# Mutating a nanobody against a Pseudonocardiales cupin

The target was a cupin from Pseudonocardiales.

Target sequence: MYTVTTDDQSQQQVDALPAEALAPFAEARATLEVAPWNGAPYHKHRPDSPMRALTFGPAGQGDIVYLILDDRRRVDMLVVVWLS

Starting nanobody, numbered sequentially along the chain: QVQLVESGGGLVQAGGSLRLSCAASGRTSSILLMGWFRQAPGKERDIVAAININSGTAYYADSVKGRFTISRDNAKNTVYLQMNSLKPEDTAVYYCNALLPGSGGRRLEESWGQGTQVTVSS

This is the structural model for those sequences.
Amino acid sequence: MYTVTTDDQSQQQVDALPAEALAPFAEARATLEVAPWNGAPYHKHRPDSPMRALTFGPAGQGDIVYLILDDRRRVDMLVVVWLS
Amino acid sequence: QVQLVESGGGLVQAGGSLRLSCAASGRTSSILLMGWFRQAPGKERDIVAAININSGTAYYADSVKGRFTISRDNAKNTVYLQMNSLKPEDTAVYYCNALLPGSGGRRLEESWGQGTQVTVSS
């Protein structure tokens, strides 16, 4: 499993998620722990890039932009947004 | 809404150093993340380093960690990439990127600079 981390900024974005986003976010975070390469490449033209995005929420309202550090088995969440 | 202007590229011998700058203007208070990407000949653009603007936390691709440092000067709306111990493999066009909240139903949007050439000779 991968260790999923935040910084102070991305954690504030997580803390600001509305109640309806919390369960979908928990599911997305669990996906990053188990299978971080299942997210889409952030830039479609670089499918093997470690910079990726995972869309979450039942209507695709949220995105996590993250960086995979495979040699450290770590995922750094850079940006978390939810479009209400 | 955000314009990015890179500078500092050039020709340098292997083992040398360069410092790239990216000055942002326009709607800069909305920027969430800035980063540097590079595109080597015959390849697609890929991540080098990124920095969360408000926290100042830096992130690096494995190929440059320990050699490159990204930093910011929020008073100048400028991000820097200090590149040390340069190798011929670092030869590429380096692009500045900014990630912002989107508009018109989009969650996120990006702005890109024009690119600056870095050439490392052996």

All structures and binding changes described here were computed predictions, not laboratory measurements.

## Design 1: S55H, Y59G, E110S

In the starting nanobody, the first template, CDR2 residues S55 and Y59 hydrogen-bonded to target D7. S55 also touched target Q9, and Y59 lay against target D76 and L78. In CDR3, E110 contacted target Y42 and H43.

Introducing S55H, Y59G and E110S was predicted to lower binding greatly, and the template was kept. No reliable complex emerged. Removing the tyrosine ring may have cost packing, but the three effects could not be separated.

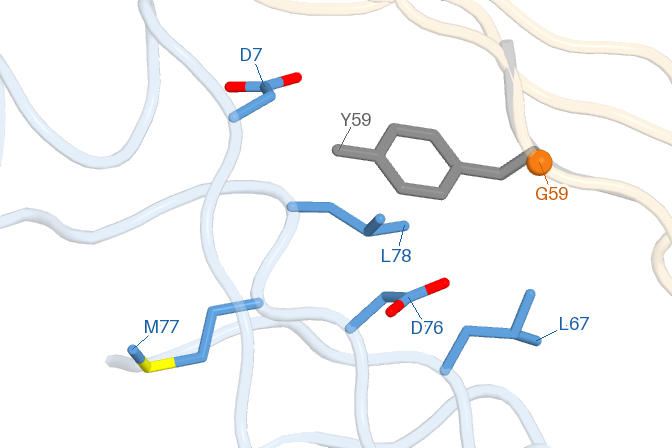
Y59G, overlaid on the template's pose, with the old side chain gray, the new residue orange and target D7, L67, D76, M77 and L78 blue. Here and below, any dashes link polar atoms that lie close in one sampled model; some don't hold up in repeat predictions, and the text doesn't count them.

## Design 2: T57F, Y59H, R107D

Binder T57 and Y59 both touched target D7 from CDR2. In CDR3, R107 lay along target G60 to D63 and L83, forming a salt bridge with D63.

Bearing T57F, Y59H and R107D, the binder was predicted to bind far less strongly and was set aside. F57 still touched target D7, and H59 hydrogen-bonded to target D7 and D76, but D107 only grazed target L83. Reversing a charge near an aspartate may have hurt, as may shrinking the ring at position 59.

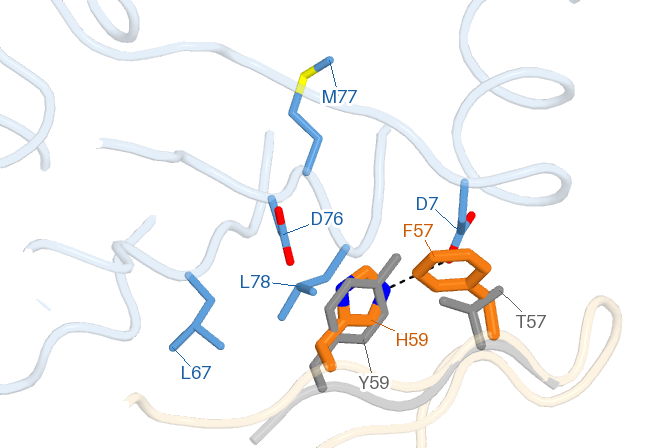
Y59H and T57F beside target D7, L67, D76, M77 and L78.

## Design 3: L32A, R106N, R107I

Binder L32, in CDR1, rested on target V79 and made a backbone hydrogen bond to target Q9. In CDR3, R106 brushed target L83, while R107 paired with target D63.

The prediction was that L32A, R106N and R107I weakened binding severely, so none was kept. The binder could not be placed with confidence, leaving it unclear whether reduced packing or lost positive charge mattered more.

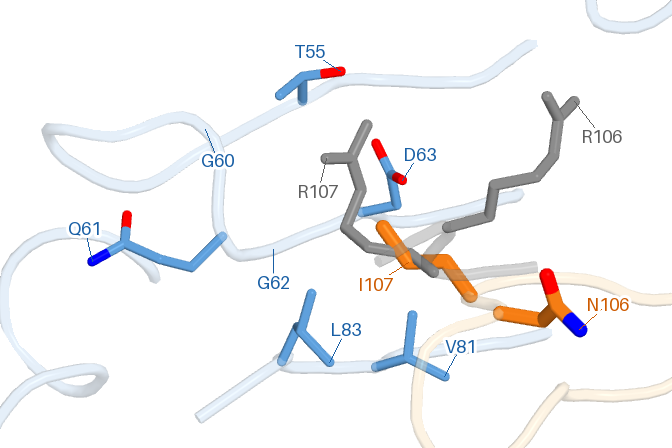
R107I and R106N with target T55, G60, Q61, G62, D63, V81 and L83.

## Design 4: I53L

In CDR2, binder I53 hydrogen-bonded through its backbone to target Q9.

The binder bearing I53L was modelled as engaging the target much less tightly than the template, which stayed in place. L53 had no persistent contact. Binder N54 and S55 lost their backbone bonds to target Q9, and N52 lost its bond to the backbone of target L78. Moving the side chain's branch point probably shifted the loop enough to disturb this network.

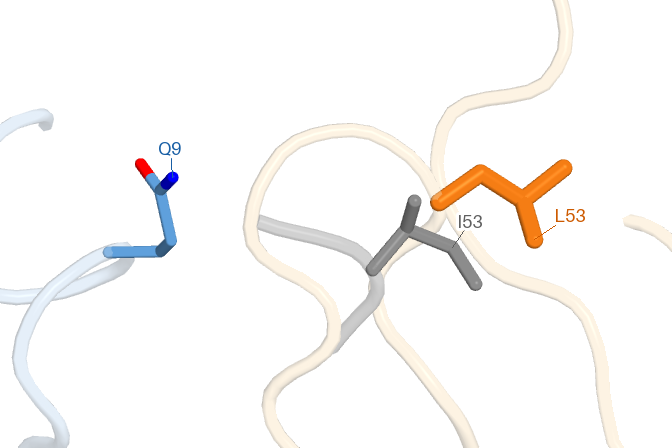
I53L beside target Q9.

## Design 5: T57N, Y59L, R106L

Binder T57 touched target D7, Y59 spanned target D7, D76 and L78, and R106 scarcely reached target L83.

Relative to the template, T57N, Y59L and R106L were predicted to disfavor complex formation strongly, and they were dropped. There was no dependable pose to interpret, although the mutations again removed the well-packed tyrosine.

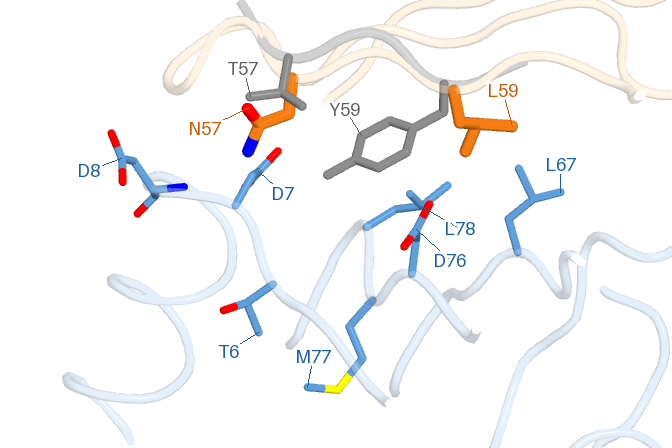
Y59L and T57N, overlaid on the template's pose, with target T6, D7, D8, L67, D76, M77 and L78.

## Design 6: L108I

Binder L108, in CDR3, made a hydrophobic contact with target V81.

L108I appeared to impair predicted binding greatly and was not retained. I108 still met target V81. Binder Y59 and L99 gained contacts with target L67 and Y42, respectively, while binder E110 lost its packing against target H43. These modest shifts did not explain so large a drop.

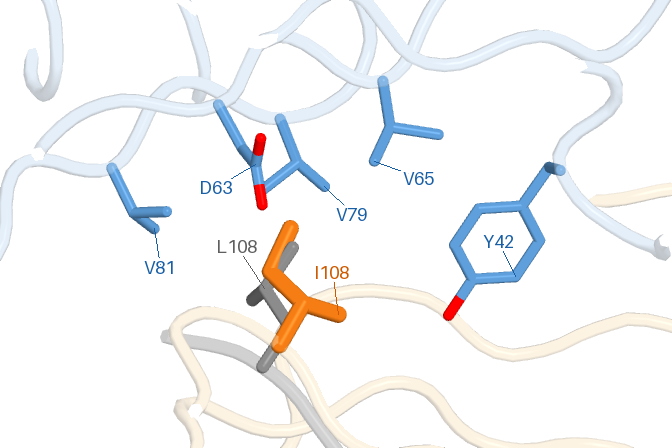
L108I among target Y42, D63, V65, V79 and V81.

## Design 7: T57H, Y59V, L108R

Binder T57 and Y59 together covered target D7, D76 and L78, while L108 sat on target V81.

Introducing T57H, Y59V and L108R lowered computed binding sharply, leaving the template unchanged. No trustworthy arrangement was found. Valine lacks tyrosine's reach, and arginine brings charge to a hydrophobic contact, so either could have contributed.

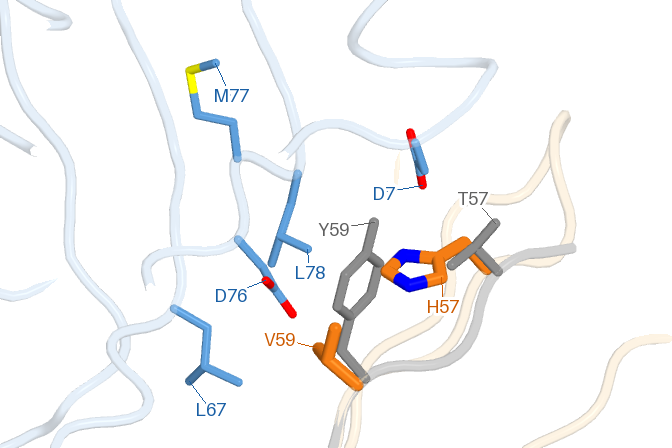
Y59V and T57H with target D7, L67, D76, M77 and L78.

## Design 8: L32F

Binder L32 touched target V79 and bonded through its backbone to target Q9.

Bearing L32F, the binder was expected to bind far less strongly, so leucine stayed. The predicted complex was too uncertain to show whether the larger ring itself was responsible.

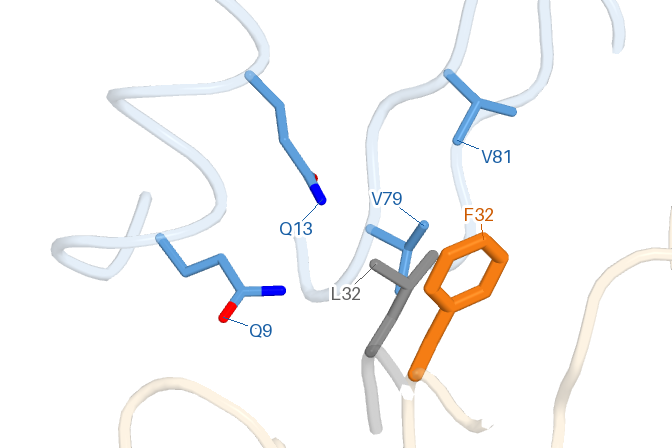
L32F with target Q9, Q13, V79 and V81.

## Design 9: E110Q

Binder E110 lay against target loop residues Y42 and H43, hydrogen-bonding to the histidine.

The prediction was that E110Q strengthened binding, and this design became the template. Q110 hydrogen-bonded to the backbone of target Y42, and binder F37 and N97 also gained contacts with that tyrosine. F37 left target H43 and M51, and binder R107 lost its bond to target G60. Unlike glutamate, glutamine is neutral and can donate a hydrogen bond, which plausibly suited this loop better.

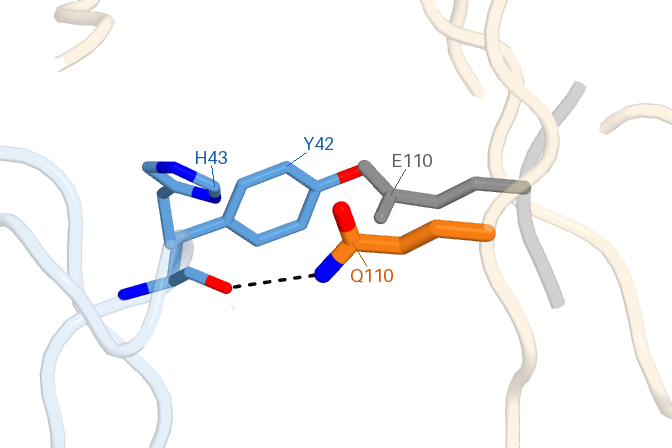
E110Q beside target Y42 and H43.

## Design 10: A58G

Binder A58 sat between T57 and Y59 in CDR2, without a lasting target contact.

The binder bearing A58G was predicted to engage the target more tightly than the template and replaced it, now carrying E110Q and A58G. G58 made no lasting contact either. Binder E44 gained a backbone hydrogen bond to target R46, while N52 lost a bond to target Q9. Glycine may have eased the local backbone geometry, but the contacts offered no clear explanation.

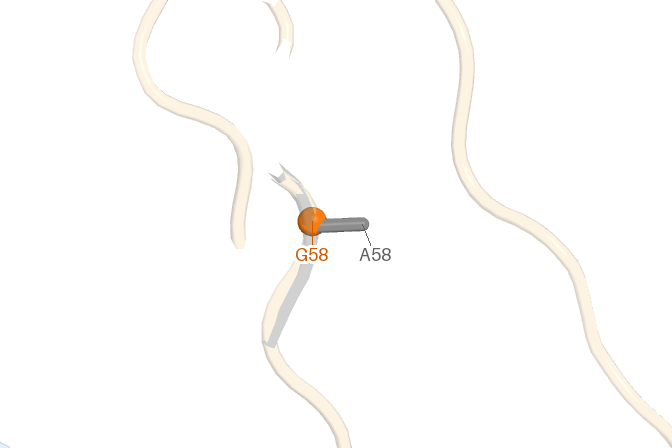
A58G, with no target residue near enough to be drawn.

## Design 11: N52Q, L99F, L108F

In CDR2, binder N52 touched target Q9 and hydrogen-bonded to target D7 and the L78 backbone. In CDR3, L99 now touched target Y42, and L108 met target D63, V81 and L83.

Relative to the template, N52Q, L99F and L108F strongly disfavored the modelled complex and were discarded. Q52 preserved the asparagine's contacts, and F99 added target V65 and V79, but F108 kept only target D63. Lost hydrophobic packing at position 108 was one possible cause, and crowding from three larger side chains another.

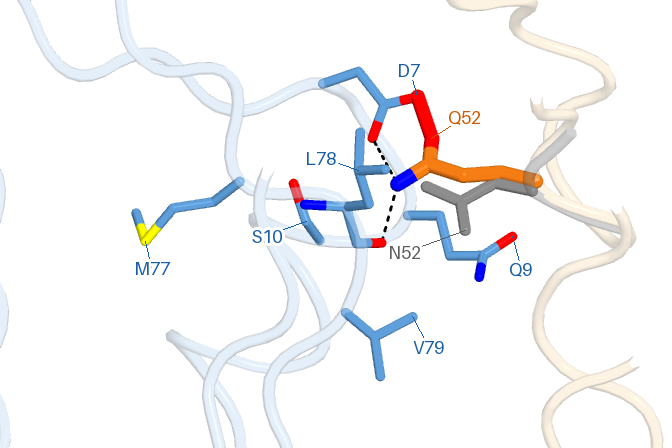
N52Q among target D7, Q9, S10, M77, L78 and V79.

## Design 12: Y59L

Binder Y59 hydrogen-bonded to target D7 and lay across target D7, D76 and L78.

Y59L appeared to impair predicted binding severely, so tyrosine stayed. L59 touched target L67 and L78 but no longer D7 or D76, and binder L33 lost contact with target V79. This single mutation suggested that the partly polar patch needed the reach and flat ring of tyrosine more than hydrophobicity alone.

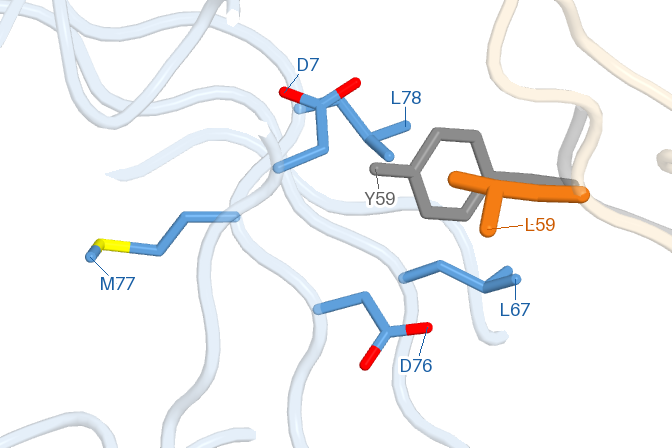
Y59L beside target D7, L67, D76, M77 and L78.

## Design 13: L32F

In the template carrying E110Q and A58G, binder L32 still contacted target Q9 and V79.

Introducing L32F left predicted binding about the same, and it was not adopted. F32 kept both contacts and added target V81. The same mutation had been very damaging in design 8, so its effect seemed to depend on the rest of the binder.

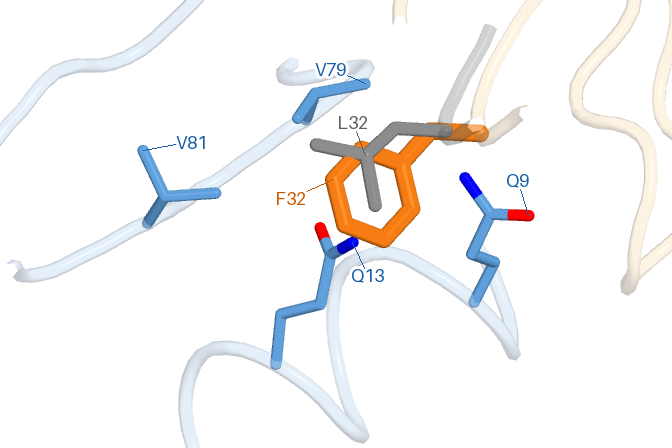
L32F beside target Q9, Q13, V79 and V81.

## Design 14: L32H

Binder L32, with its contacts to target Q9 and V79, was next replaced by a polar ring.

Bearing L32H, the binder was modelled as binding with roughly unchanged strength, and the template stood. H32 retained the leucine's contacts, reached target V81 and hydrogen-bonded to target Q13. The cost of stripping water from histidine may have offset these additions.

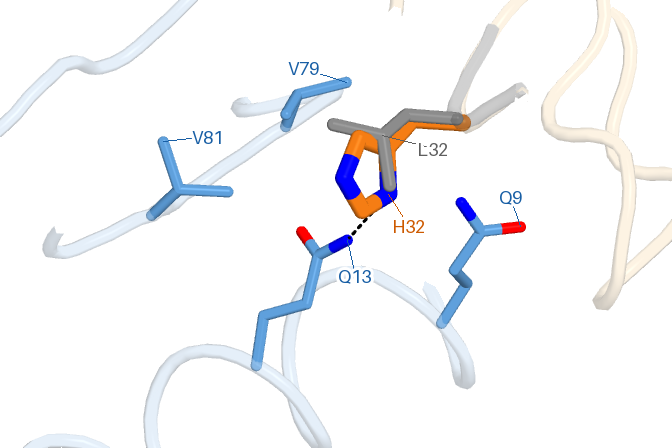
L32H beside target Q9, Q13, V79 and V81.

## Design 15: N52A, L100Y, P101I

Binder N52 bonded to target D7 and the L78 backbone and touched target Q9. In CDR3, L100 and P101 had no stable target contacts.

The prediction was that N52A, L100Y and P101I strengthened binding, and all three entered the template. A52 kept only the contact with target Q9, while Y100 and I101 remained unengaged. Binder N54 gained packing and a hydrogen bond with target Q9, although S55 lost its backbone bond there and Y59 lost its bond to target D7. Alanine may have let CDR2 settle differently, or the other mutations may have reshaped CDR3. No mutation could be credited alone.

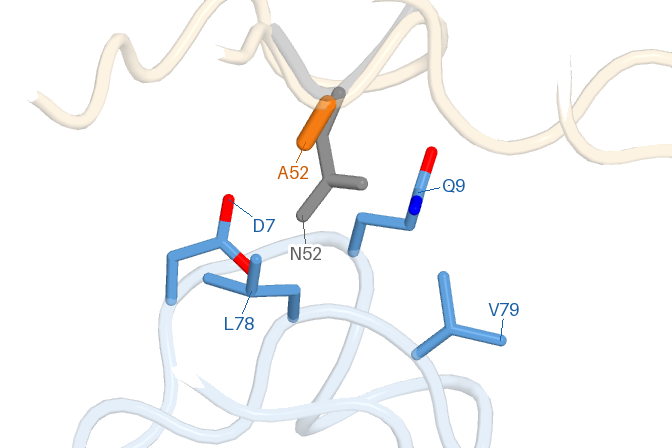
N52A among target D7, Q9, L78 and V79.

## Design 16: A52Y

Binder A52 touched only target Q9.

The binder bearing A52Y was predicted to engage the target far less tightly than the template, so alanine remained. Y52 hydrogen-bonded to target D7 and the L78 backbone. However, binder L32 lost target Q9 and V79, and binder L33 lost target L78. The bulky ring probably made its own contacts at the expense of CDR1.

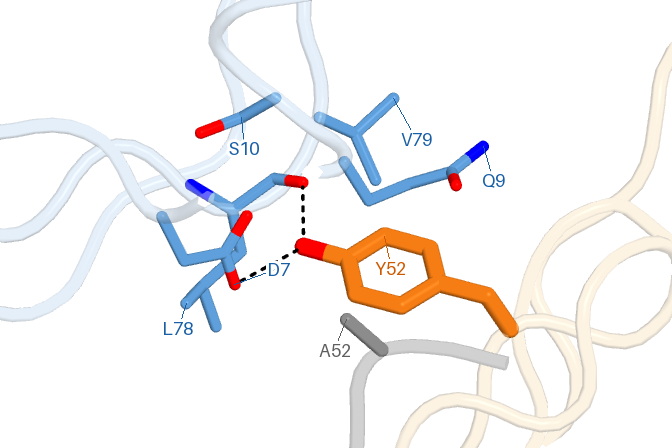
A52Y among target D7, Q9, S10, L78 and V79.

## Design 17: L32W, G105Q, R107K

Binder L32 contacted target Q9 and V79, while CDR3 residues G105 and R107 only skimmed target L83 in this template.

L32W, G105Q and R107K appeared to impair computed binding and were not kept. The new residues made the same contacts as the old, but binder L108 lost its packing against target L83. That loss may have mattered, though it could not be traced to one mutation.

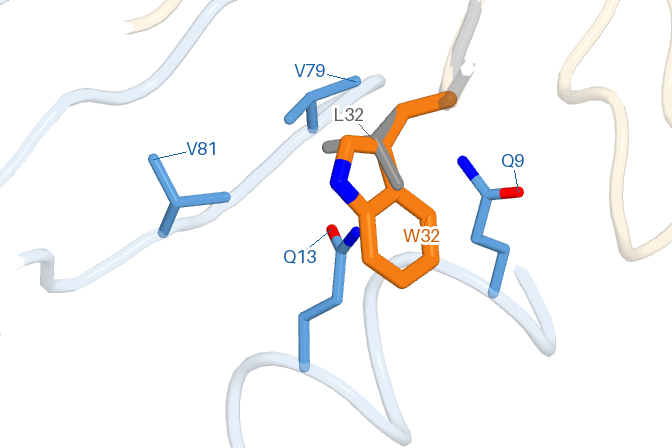
L32W beside target Q9, Q13, V79 and V81.

## What the predictions favor

Design 15 was the best overall, with far stronger predicted binding than the start. It carried N52A, A58G, L100Y, P101I and E110Q.

Final sequence: QVQLVESGGGLVQAGGSLRLSCAASGRTSSILLMGWFRQAPGKERDIVAAIAINSGTGYYADSVKGRFTISRDNAKNTVYLQMNSLKPEDTAVYYCNALYIGSGGRRLEQSWGQGTQVTVSS

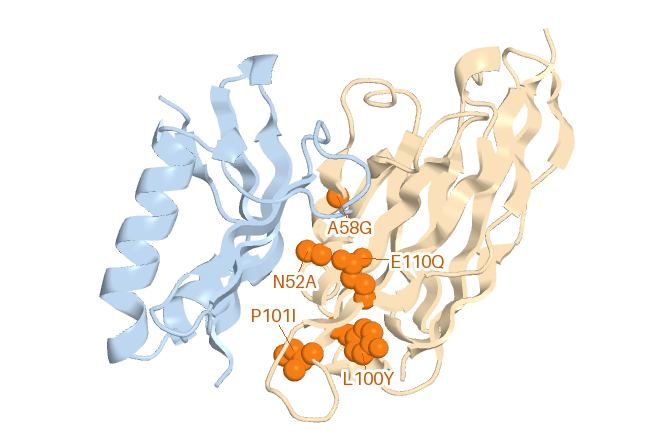
The final complex, with the target pale blue, the binder pale orange and the side chains that differ from the start as orange spheres.

Against the target's strands, the predictions favored hydrophobic side chains of particular shapes: binder L32, L33 and L99 around target V79, L108 on target V81 and L83, and Y59 on target D76 and L78. At target D7 and Q9, they favored hydrogen bonds from the backbone of binder I53 and from the small polar N54, S55 and T57, with glycine at 58 and a compact residue at 52.

At target Y42, they favored a neutral amide at binder position 110, alongside F37, N97 and L99. Binder framework residues E44 to I47 and W112 covered the adjoining target loop, including a salt bridge from D46 to target R46, but were never varied.

The predictions argued against tyrosine at binder position 52, replacing Y59, and even swapping leucine and isoleucine at 53 or 108. Position 32 tolerated phenylalanine or histidine in an improved template, but their extra contacts brought no predicted gain. The favored course was to keep these close fits and avoid bulk that displaced neighboring contacts.